Q: How does a binder grip a stretch of strands and loops where small hydrophobic side chains sit among acidic, basic and polar ones? It has to cover the greasy patches while leaving no buried polar group without a partner. That is the problem on this cupin type-2 domain-containing protein from Deinococcus, and the binder is a nanobody.

The target sequence: MNEKIDFSDLAAQAKDLYTNVLTTQTNNHSVRMSVFSGQYPWHHHPDSDETFICLQGVLTLEFRDQGPVVLTPGQAYTVPKGTSHRSHGSGRTVNLSIGVEGRATVMEE

The starting nanobody: QVQLQESGGGLVQAGGSLRLSCAASGTDVSILVMGWYRQAPGKEREFVATIYTDGATNYADSVKGRFTISRDNAKNTVYLQMNSLKPEDTAVYYCAVYAVGERTPSNGPAYWGQGTQVTVSS

Predicted starting complex, target first:
Amino acid sequence: MNEKIDFSDLAAQAKDLYTNVLTTQTNNHSVRMSVFSGQYPWHHHPDSDETFICLQGVLTLEFRDQGPVVLTPGQAYTVPKGTSHRSHGSGRTVNLSIGVEGRATVMEE
Amino acid sequence: QVQLQESGGGLVQAGGSLRLSCAASGTDVSILVMGWYRQAPGKEREFVATIYTDGATNYADSVKGRFTISRDNAKNTVYLQMNSLKPEDTAVYYCAVYAVGERTPSNGPAYWGQGTQVTVSS
């Protein structure tokens, strides 16, 4: 028996400048939630796509040689595996990220 | 609504500097994600720089270290300082605003200025 997940409640409990938690899994994919503002560093995932879903604030996905993708609440974008990116949260930003459970993260800074 | 007016373009010799200005009206630049794009003849419009509401910035690799985006909230204006200019920087430069609570049909900016020509001679 699984429990219902309330992302608003989970986000409201976040106290740190950056919070990232596993919320649920489906098959071999995890659904993680981040709560933050400001910038998360450049990185890529060589072995998984990563789908971002903005729930609150303005989530901007930056890429090295193309313009950013700006997500407002209710919008999503999938970053292909191996693609260098970093995230910026304008104001208190809440997003979900979906990818292969245990995926590698290669920091580039 | 949001209106963007670029200025400061012109002809400059390679190695020179130029500062572009983007005066905004109908909104407050301090609450916007704004950027610069450029389009060379026969090419697609390409990303140059972005400035976020908290002052963080991002640059295309081709201009990193040479160009600086900045914002003056009192003048409601965004700037692009271009140093060490190369002939490859020759393009029409566009100021742009990303979604301000509005959905766009593409990943890119919601509003554009009219552009200002920058020509860099050898």

A: All structures and binding outcomes here are computed predictions, not measurements. Numbering is sequential along each chain, with no antibody scheme.

At the start, the binder's CDR2 makes hydrogen bonds from Tyr52 to target Glu62, from Asp54 to target His88, and, through backbone, from Thr57 to target Arg86. Framework Phe47 lies against the target loop from Gln66 to Pro68, while CDR3 covers target Pro68, Val69 and Val70. Each mutant is compared with the working design, meaning the best so far.

Q: What happens to binding with R103A, in CDR3?

A: It likely goes down. Binder Arg103 only grazes target Gln75, yet with alanine there the complex has no dependable pose. So light a contact does not readily explain the loss.

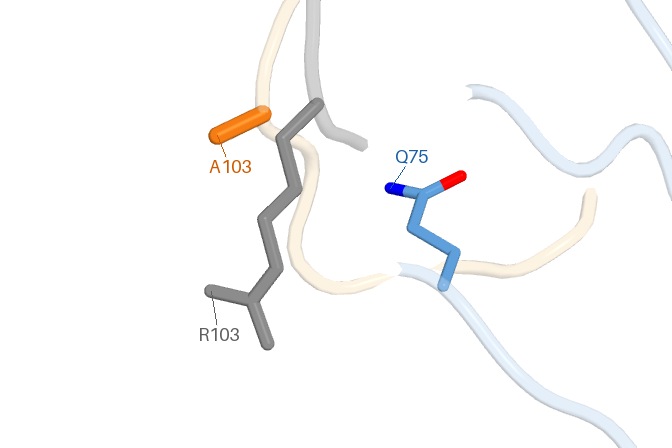
R103A is overlaid on the earlier pose near target Gln75, with the old side chain gray, the new one orange and the target's residues blue. Only one of the repeated predictions is pictured each time, with dashes for its possible hydrogen bonds; the text counts only contacts that most of the models share.

Q: What is the impact of Y98V, also in CDR3?

A: Predicted binding strength decreases. The binder's Tyr98 rests on target Pro68 and Val70, and the valine mutant cannot be placed with confidence. Aromatic rings stack well on proline, and valine, though hydrophobic, probably lacks the reach to cover both residues.

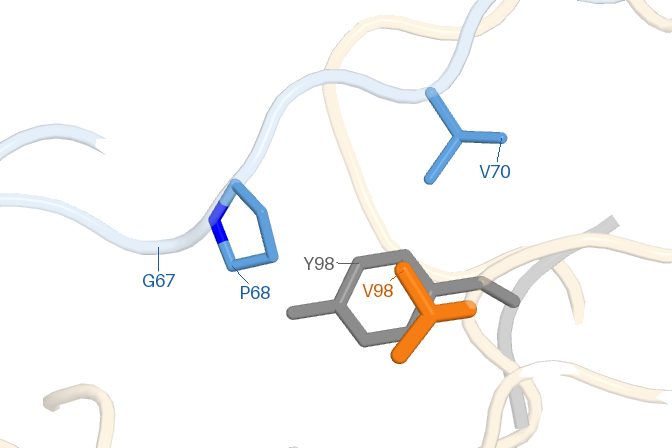
Y98V is shown with target Gly67, Pro68 and Val70.

Q: Is binding diminished or enhanced by D54L, in CDR2?

A: It is greatly diminished in the prediction. Binder Asp54 both touches and hydrogen-bonds to target His88. Leucine is similar in shape but cannot make that bond, which may be why no reliable pose emerges.

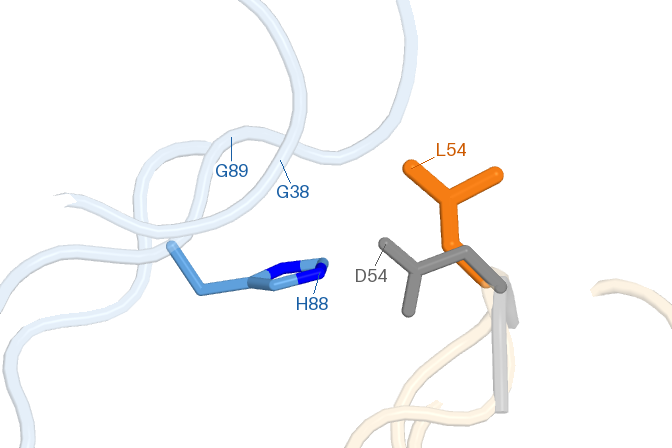
D54L is overlaid on the earlier pose beside target Gly38, His88 and Gly89.

Q: Which binds more tightly, the D54Q mutant or the working design?

A: The working design, by a wide predicted margin. Glutamine can form hydrogen bonds, but the aspartate's link to target His88 gives way to an uncertain pose. Polarity alone seems insufficient, and either the added length or the missing charge could matter.

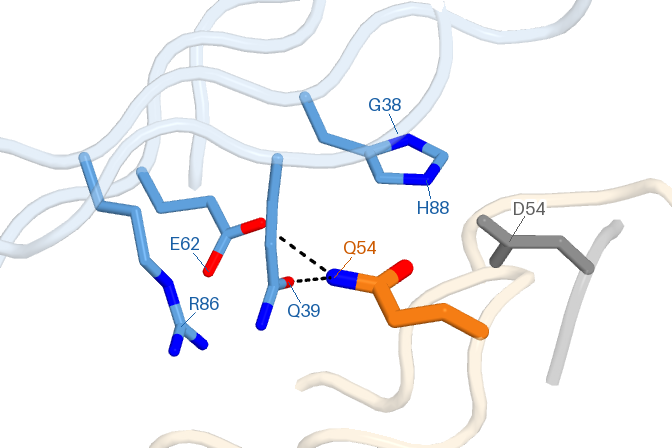
D54Q is shown with target Gly38, Gln39, Glu62, Arg86 and His88.

Q: Is N107M, in CDR3, a gain, a loss or neutral?

A: A predicted loss. Binder Asn107 sits against target Val69. Methionine might seem a natural partner for valine, but this mutant has no convincing placement on the target.

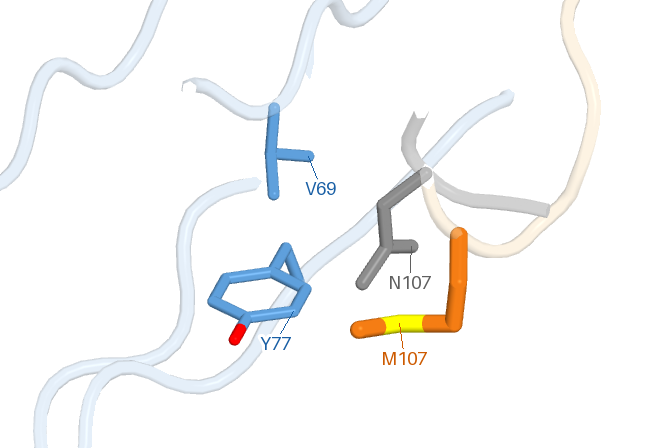
N107M is shown with target Val69 and Tyr77.

Q: Does N107L bring about stronger binding?

A: No, modelled binding weakens, and the pose is again uncertain. Leucine is closer to asparagine in size, so the two replacements together suggest that asparagine's polar amide or its effect on loop shape matters more than extra hydrophobic surface beside target Val69.

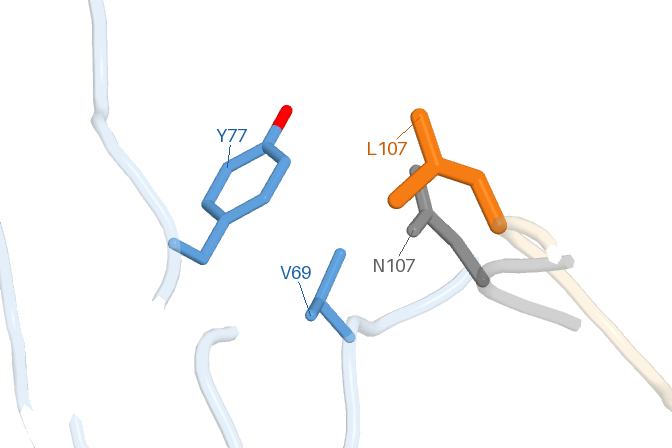
N107L is shown with target Val69 and Tyr77.

Q: What happens to binding with S30I, in CDR1?

A: It likely goes up a great deal, and this mutant becomes the working design. Neither serine nor isoleucine keeps in contact with the target. Nearby, however, binder Leu32 now settles on target Val58, while binder Asp54 stops packing against target His88 but keeps its hydrogen bond. The bulkier, branched isoleucine may shape CDR1 so that Leu32 reaches a hydrophobic partner.

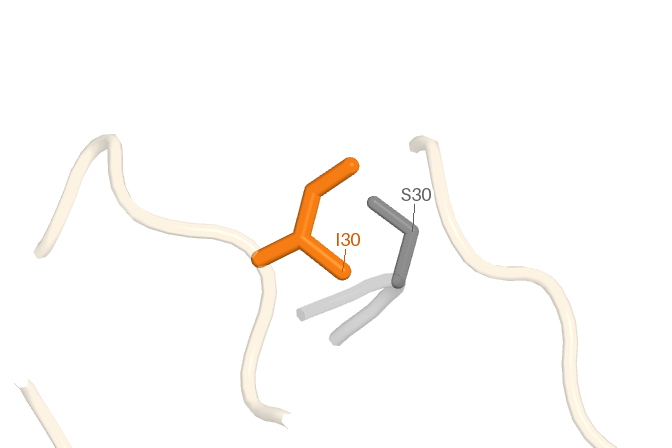
S30I is shown with the old binder overlaid on the new pose and no target residue close enough to draw.

Q: With Ile30 in place, how does L32N affect binding strength?

A: Predicted strength falls sharply. Binder Leu32 lies on target Val58, whereas the polar asparagine finds no lasting partner. The backbone hydrogen bond between binder Thr57 and target Arg86 also disappears, and binder Lys64 is no longer close to the like-charged target Arg64. Losing the hydrophobic contact may shift the wider interface.

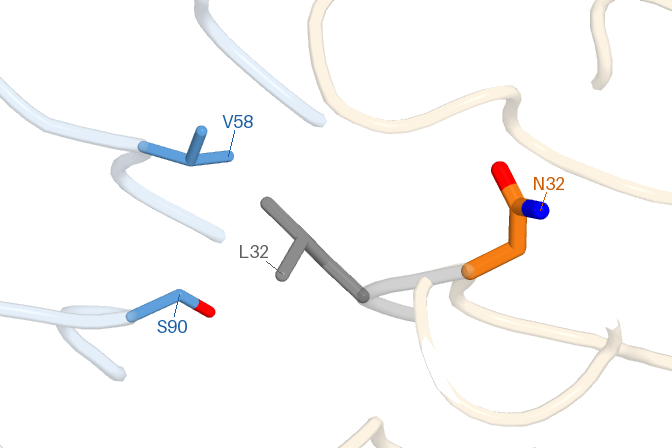
L32N is shown with target Val58 and Ser90.

Q: Does E102R, in CDR3, diminish binding or enhance it?

A: It is predicted to diminish it. Neither side chain engages the target steadily, and binder Asn58 actually gains a contact with target Trp42. The contacts leave the cost of this charge reversal unexplained.

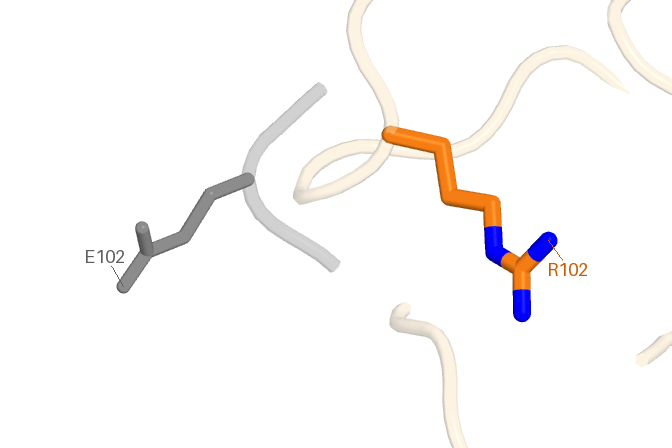
E102R is shown with the old binder overlaid on the new pose and no target residue in drawing range.

Q: Which holds the target more tightly, A110G or the working design?

A: The working design is expected to. This CDR3 position makes no regular contact as alanine or glycine. Glycine allows the backbone more freedom and might loosen the loop, though the contacts cannot confirm that.

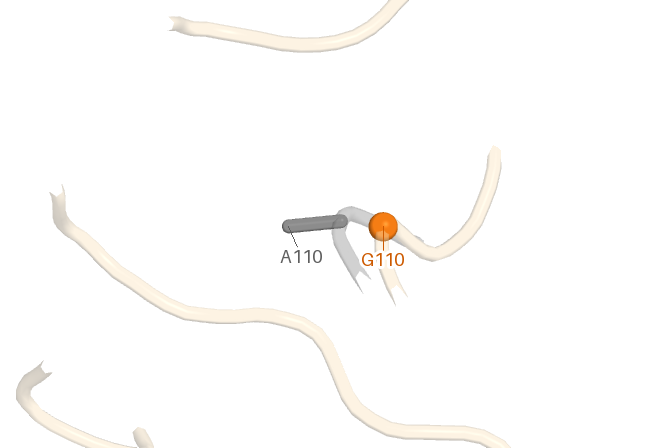
A110G is shown with no target residue near enough to draw.

Q: Is P105S, in the same loop, a gain, a loss or neutral?

A: About neutral in the prediction. Neither proline nor serine has a stable contact with the target, and the working design keeps Pro105.

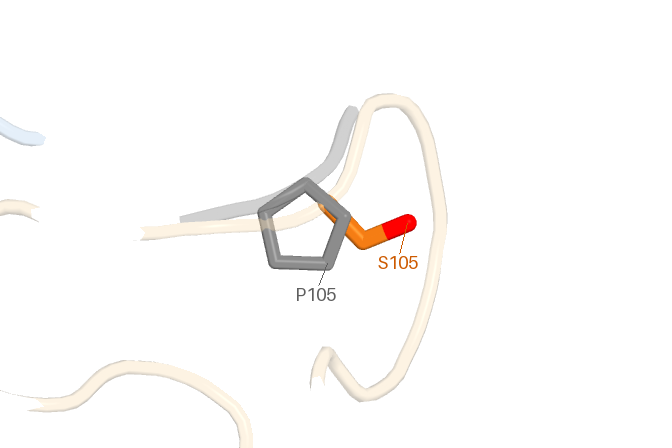
P105S is shown with no target residue in drawing range.

Q: Does D54N give stronger binding than the working design?

A: No, computed binding is far weaker. Binder Asp54 hydrogen-bonds to target His88, and the asparagine mutant has no trustworthy pose. Asparagine keeps nearly the same size while dropping the charge. Since leucine and glutamine also fare badly, the likely requirement is the carboxylate itself, a strong hydrogen-bond acceptor for histidine.

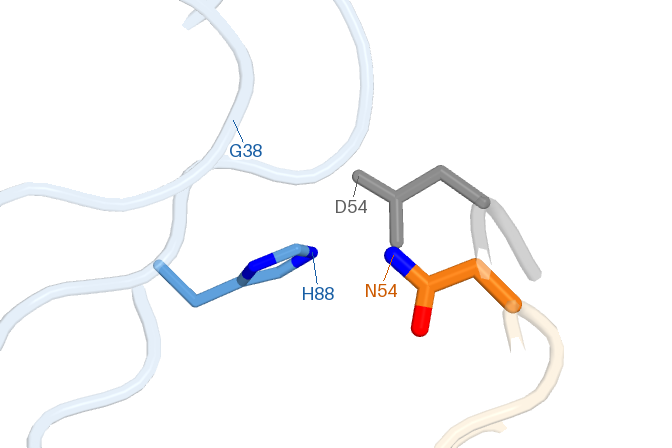
D54N is shown with target Gly38 and His88.

Q: What happens to binding with V29F, in CDR1?

A: It likely goes up, and Phe29 joins Ile30 in the working design. Neither valine nor phenylalanine stays in touch with the target, so contacts do not account for the gain. The larger ring might support CDR1 by packing within the nanobody.

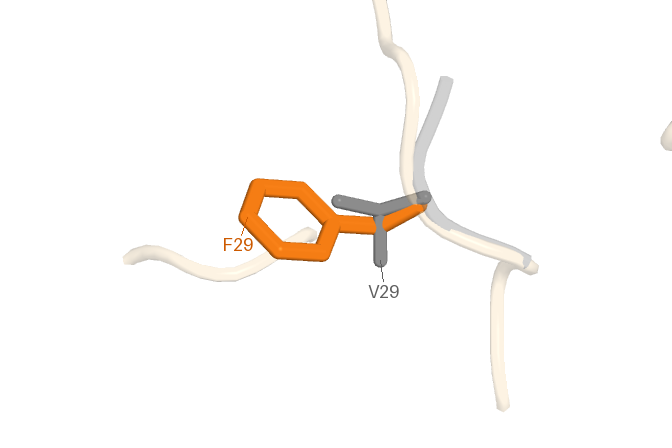
V29F is shown with no target residue close enough to draw.

Q: What is the impact of L32N now that Phe29 is present?

A: Predicted binding strength decreases, though less steeply than before. Leucine's contact with target Val58 is traded for an asparagine contact with target Ser90. Binder Thr50 also meets target Pro68, while binder Phe47 loses target Asp65. In both backgrounds, leaving Val58 goes with a loss, which suggests that the hydrophobic pairing is useful.

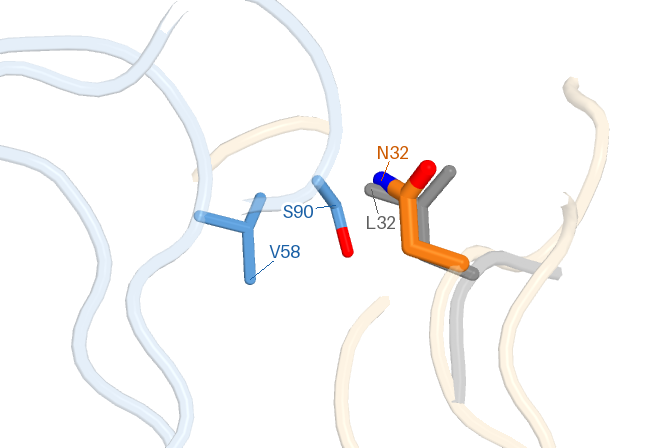
L32N is shown beside target Val58 and Ser90.

Q: Is binding diminished, unchanged or enhanced by P105S in this background?

A: Diminished, according to the prediction. Serine brushes target Gln75, where proline has no persistent contact, and binder Leu32 adds a contact with target Ser90. Those additions do not explain a loss. A replacement that looks neutral in one background can evidently carry a cost in another.

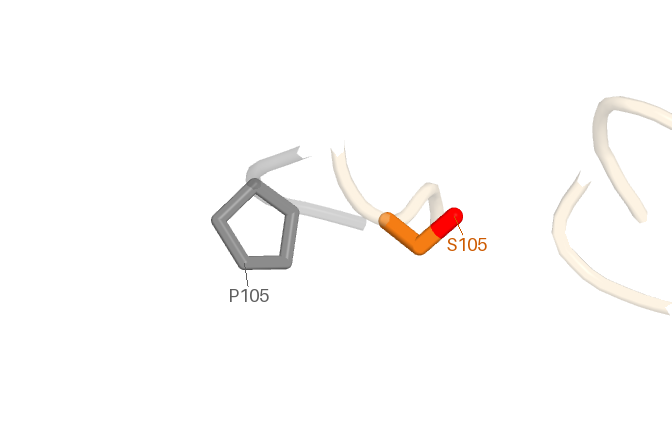
P105S is shown with no target residue near enough to draw.

Q: Between T104E, in CDR3, and the working design, which binds more tightly?

A: The working design, as modelled. Binder Thr104 has a glancing contact with target Gln75 that glutamate does not keep. Binder Val33 also leaves target Val70, while binder Thr50 picks up target Pro68. The lost valine pairing may contribute, as may the new charge.

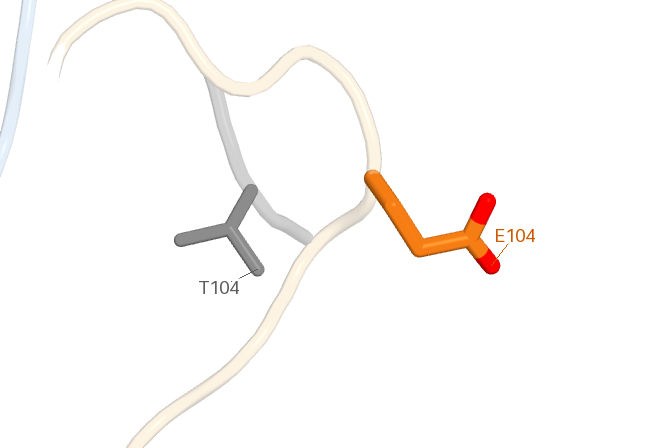
T104E is shown with the old binder overlaid on the new pose and no target residue close enough to draw.

Q: Alongside Phe29, is E102R a gain, a loss or neutral?

A: Again a predicted loss. Neither residue holds a target contact, and the new touch between binder Leu32 and target Ser90 does not explain the result. Glutamate may help through loop conformation or overall charge.

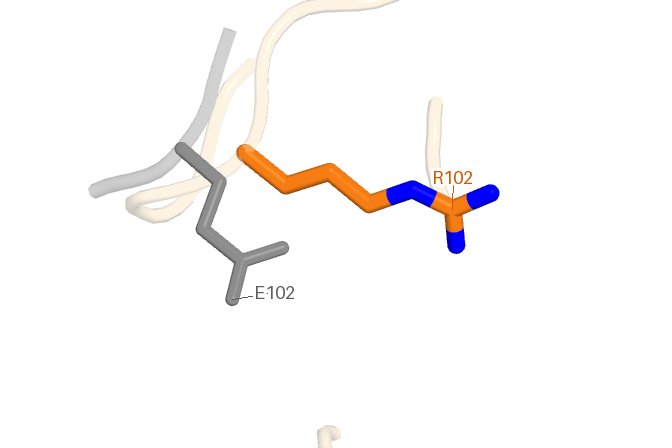
E102R is shown with no target residue in drawing range.

Q: Does Y98D bring about stronger binding?

A: No, predicted binding weakens greatly. The binder's tyrosine covers target Pro68 and Val70, and with aspartate no clear pose is found. A short, charged side chain is costly to bury against nonpolar groups. Together with the milder loss for valine in the starting design, this suggests that the patch favors a large, mostly hydrophobic partner.

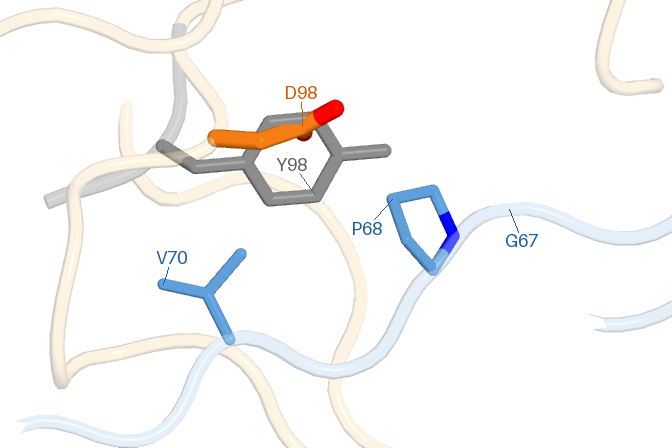
Y98D is overlaid on the earlier pose with target Gly67, Pro68 and Val70.

Q: What happens to binding with L32F?

A: It likely stays about the same. Phenylalanine keeps leucine's contact with target Val58 and also reaches target Ser90. The position seems to accept a larger hydrophobic side chain without rewarding it, and Leu32 stays.

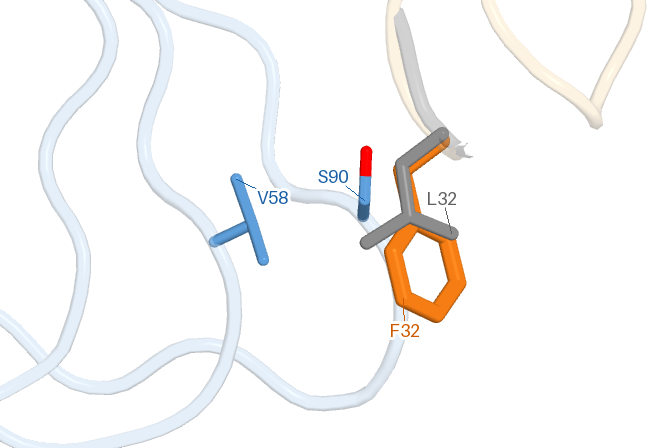
L32F is shown with target Val58 and Ser90.

Q: Which design comes out best overall?

A: The one carrying S30I and V29F. Its predicted binding is far better than the starting nanobody's, and its interface is modelled with confidence.

Its sequence: QVQLQESGGGLVQAGGSLRLSCAASGTDFIILVMGWYRQAPGKEREFVATIYTDGATNYADSVKGRFTISRDNAKNTVYLQMNSLKPEDTAVYYCAVYAVGERTPSNGPAYWGQGTQVTVSS

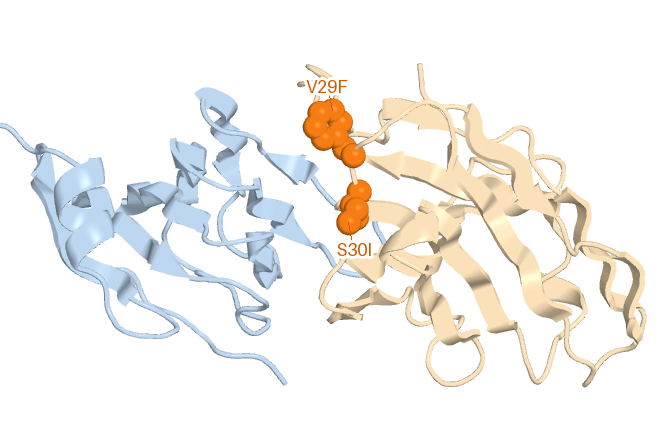
The final complex is shown with the target pale blue, the binder pale orange and the side chains from V29F and S30I as orange spheres.

Q: What does this target want from a binder?

A: The predictions favor aspartate at binder position 54 for target His88, a broad ring like Tyr98 over target Pro68 and Val70, and leucine or phenylalanine at position 32 against target Val58. Beside target Val69, they prefer Asn107 to methionine or leucine. They also favor Phe29 and Ile30 in CDR1, which appear to help indirectly.

The rest of the interface is not probed by replacement. Binder Tyr52 lies on target Thr60, Glu62 and His88, Asn58 on target Glu62, Val33 on target Val70, and Phe47 along target Asp65 to Pro68, with Thr57 bonded to target Arg86. Binder Asp61 and Lys64 sit near like charges on target Asp65 and Arg64, at unknown cost, although Asp61 also makes a backbone hydrogen bond there.

The predictions argue against neutralizing binder Asp54, shrinking Tyr98 or putting a small polar residue in place of Leu32. They also favor keeping Glu102, Arg103, Thr104, Pro105 and Ala110 in CDR3, since a residue with little or no target contact is not necessarily free to change.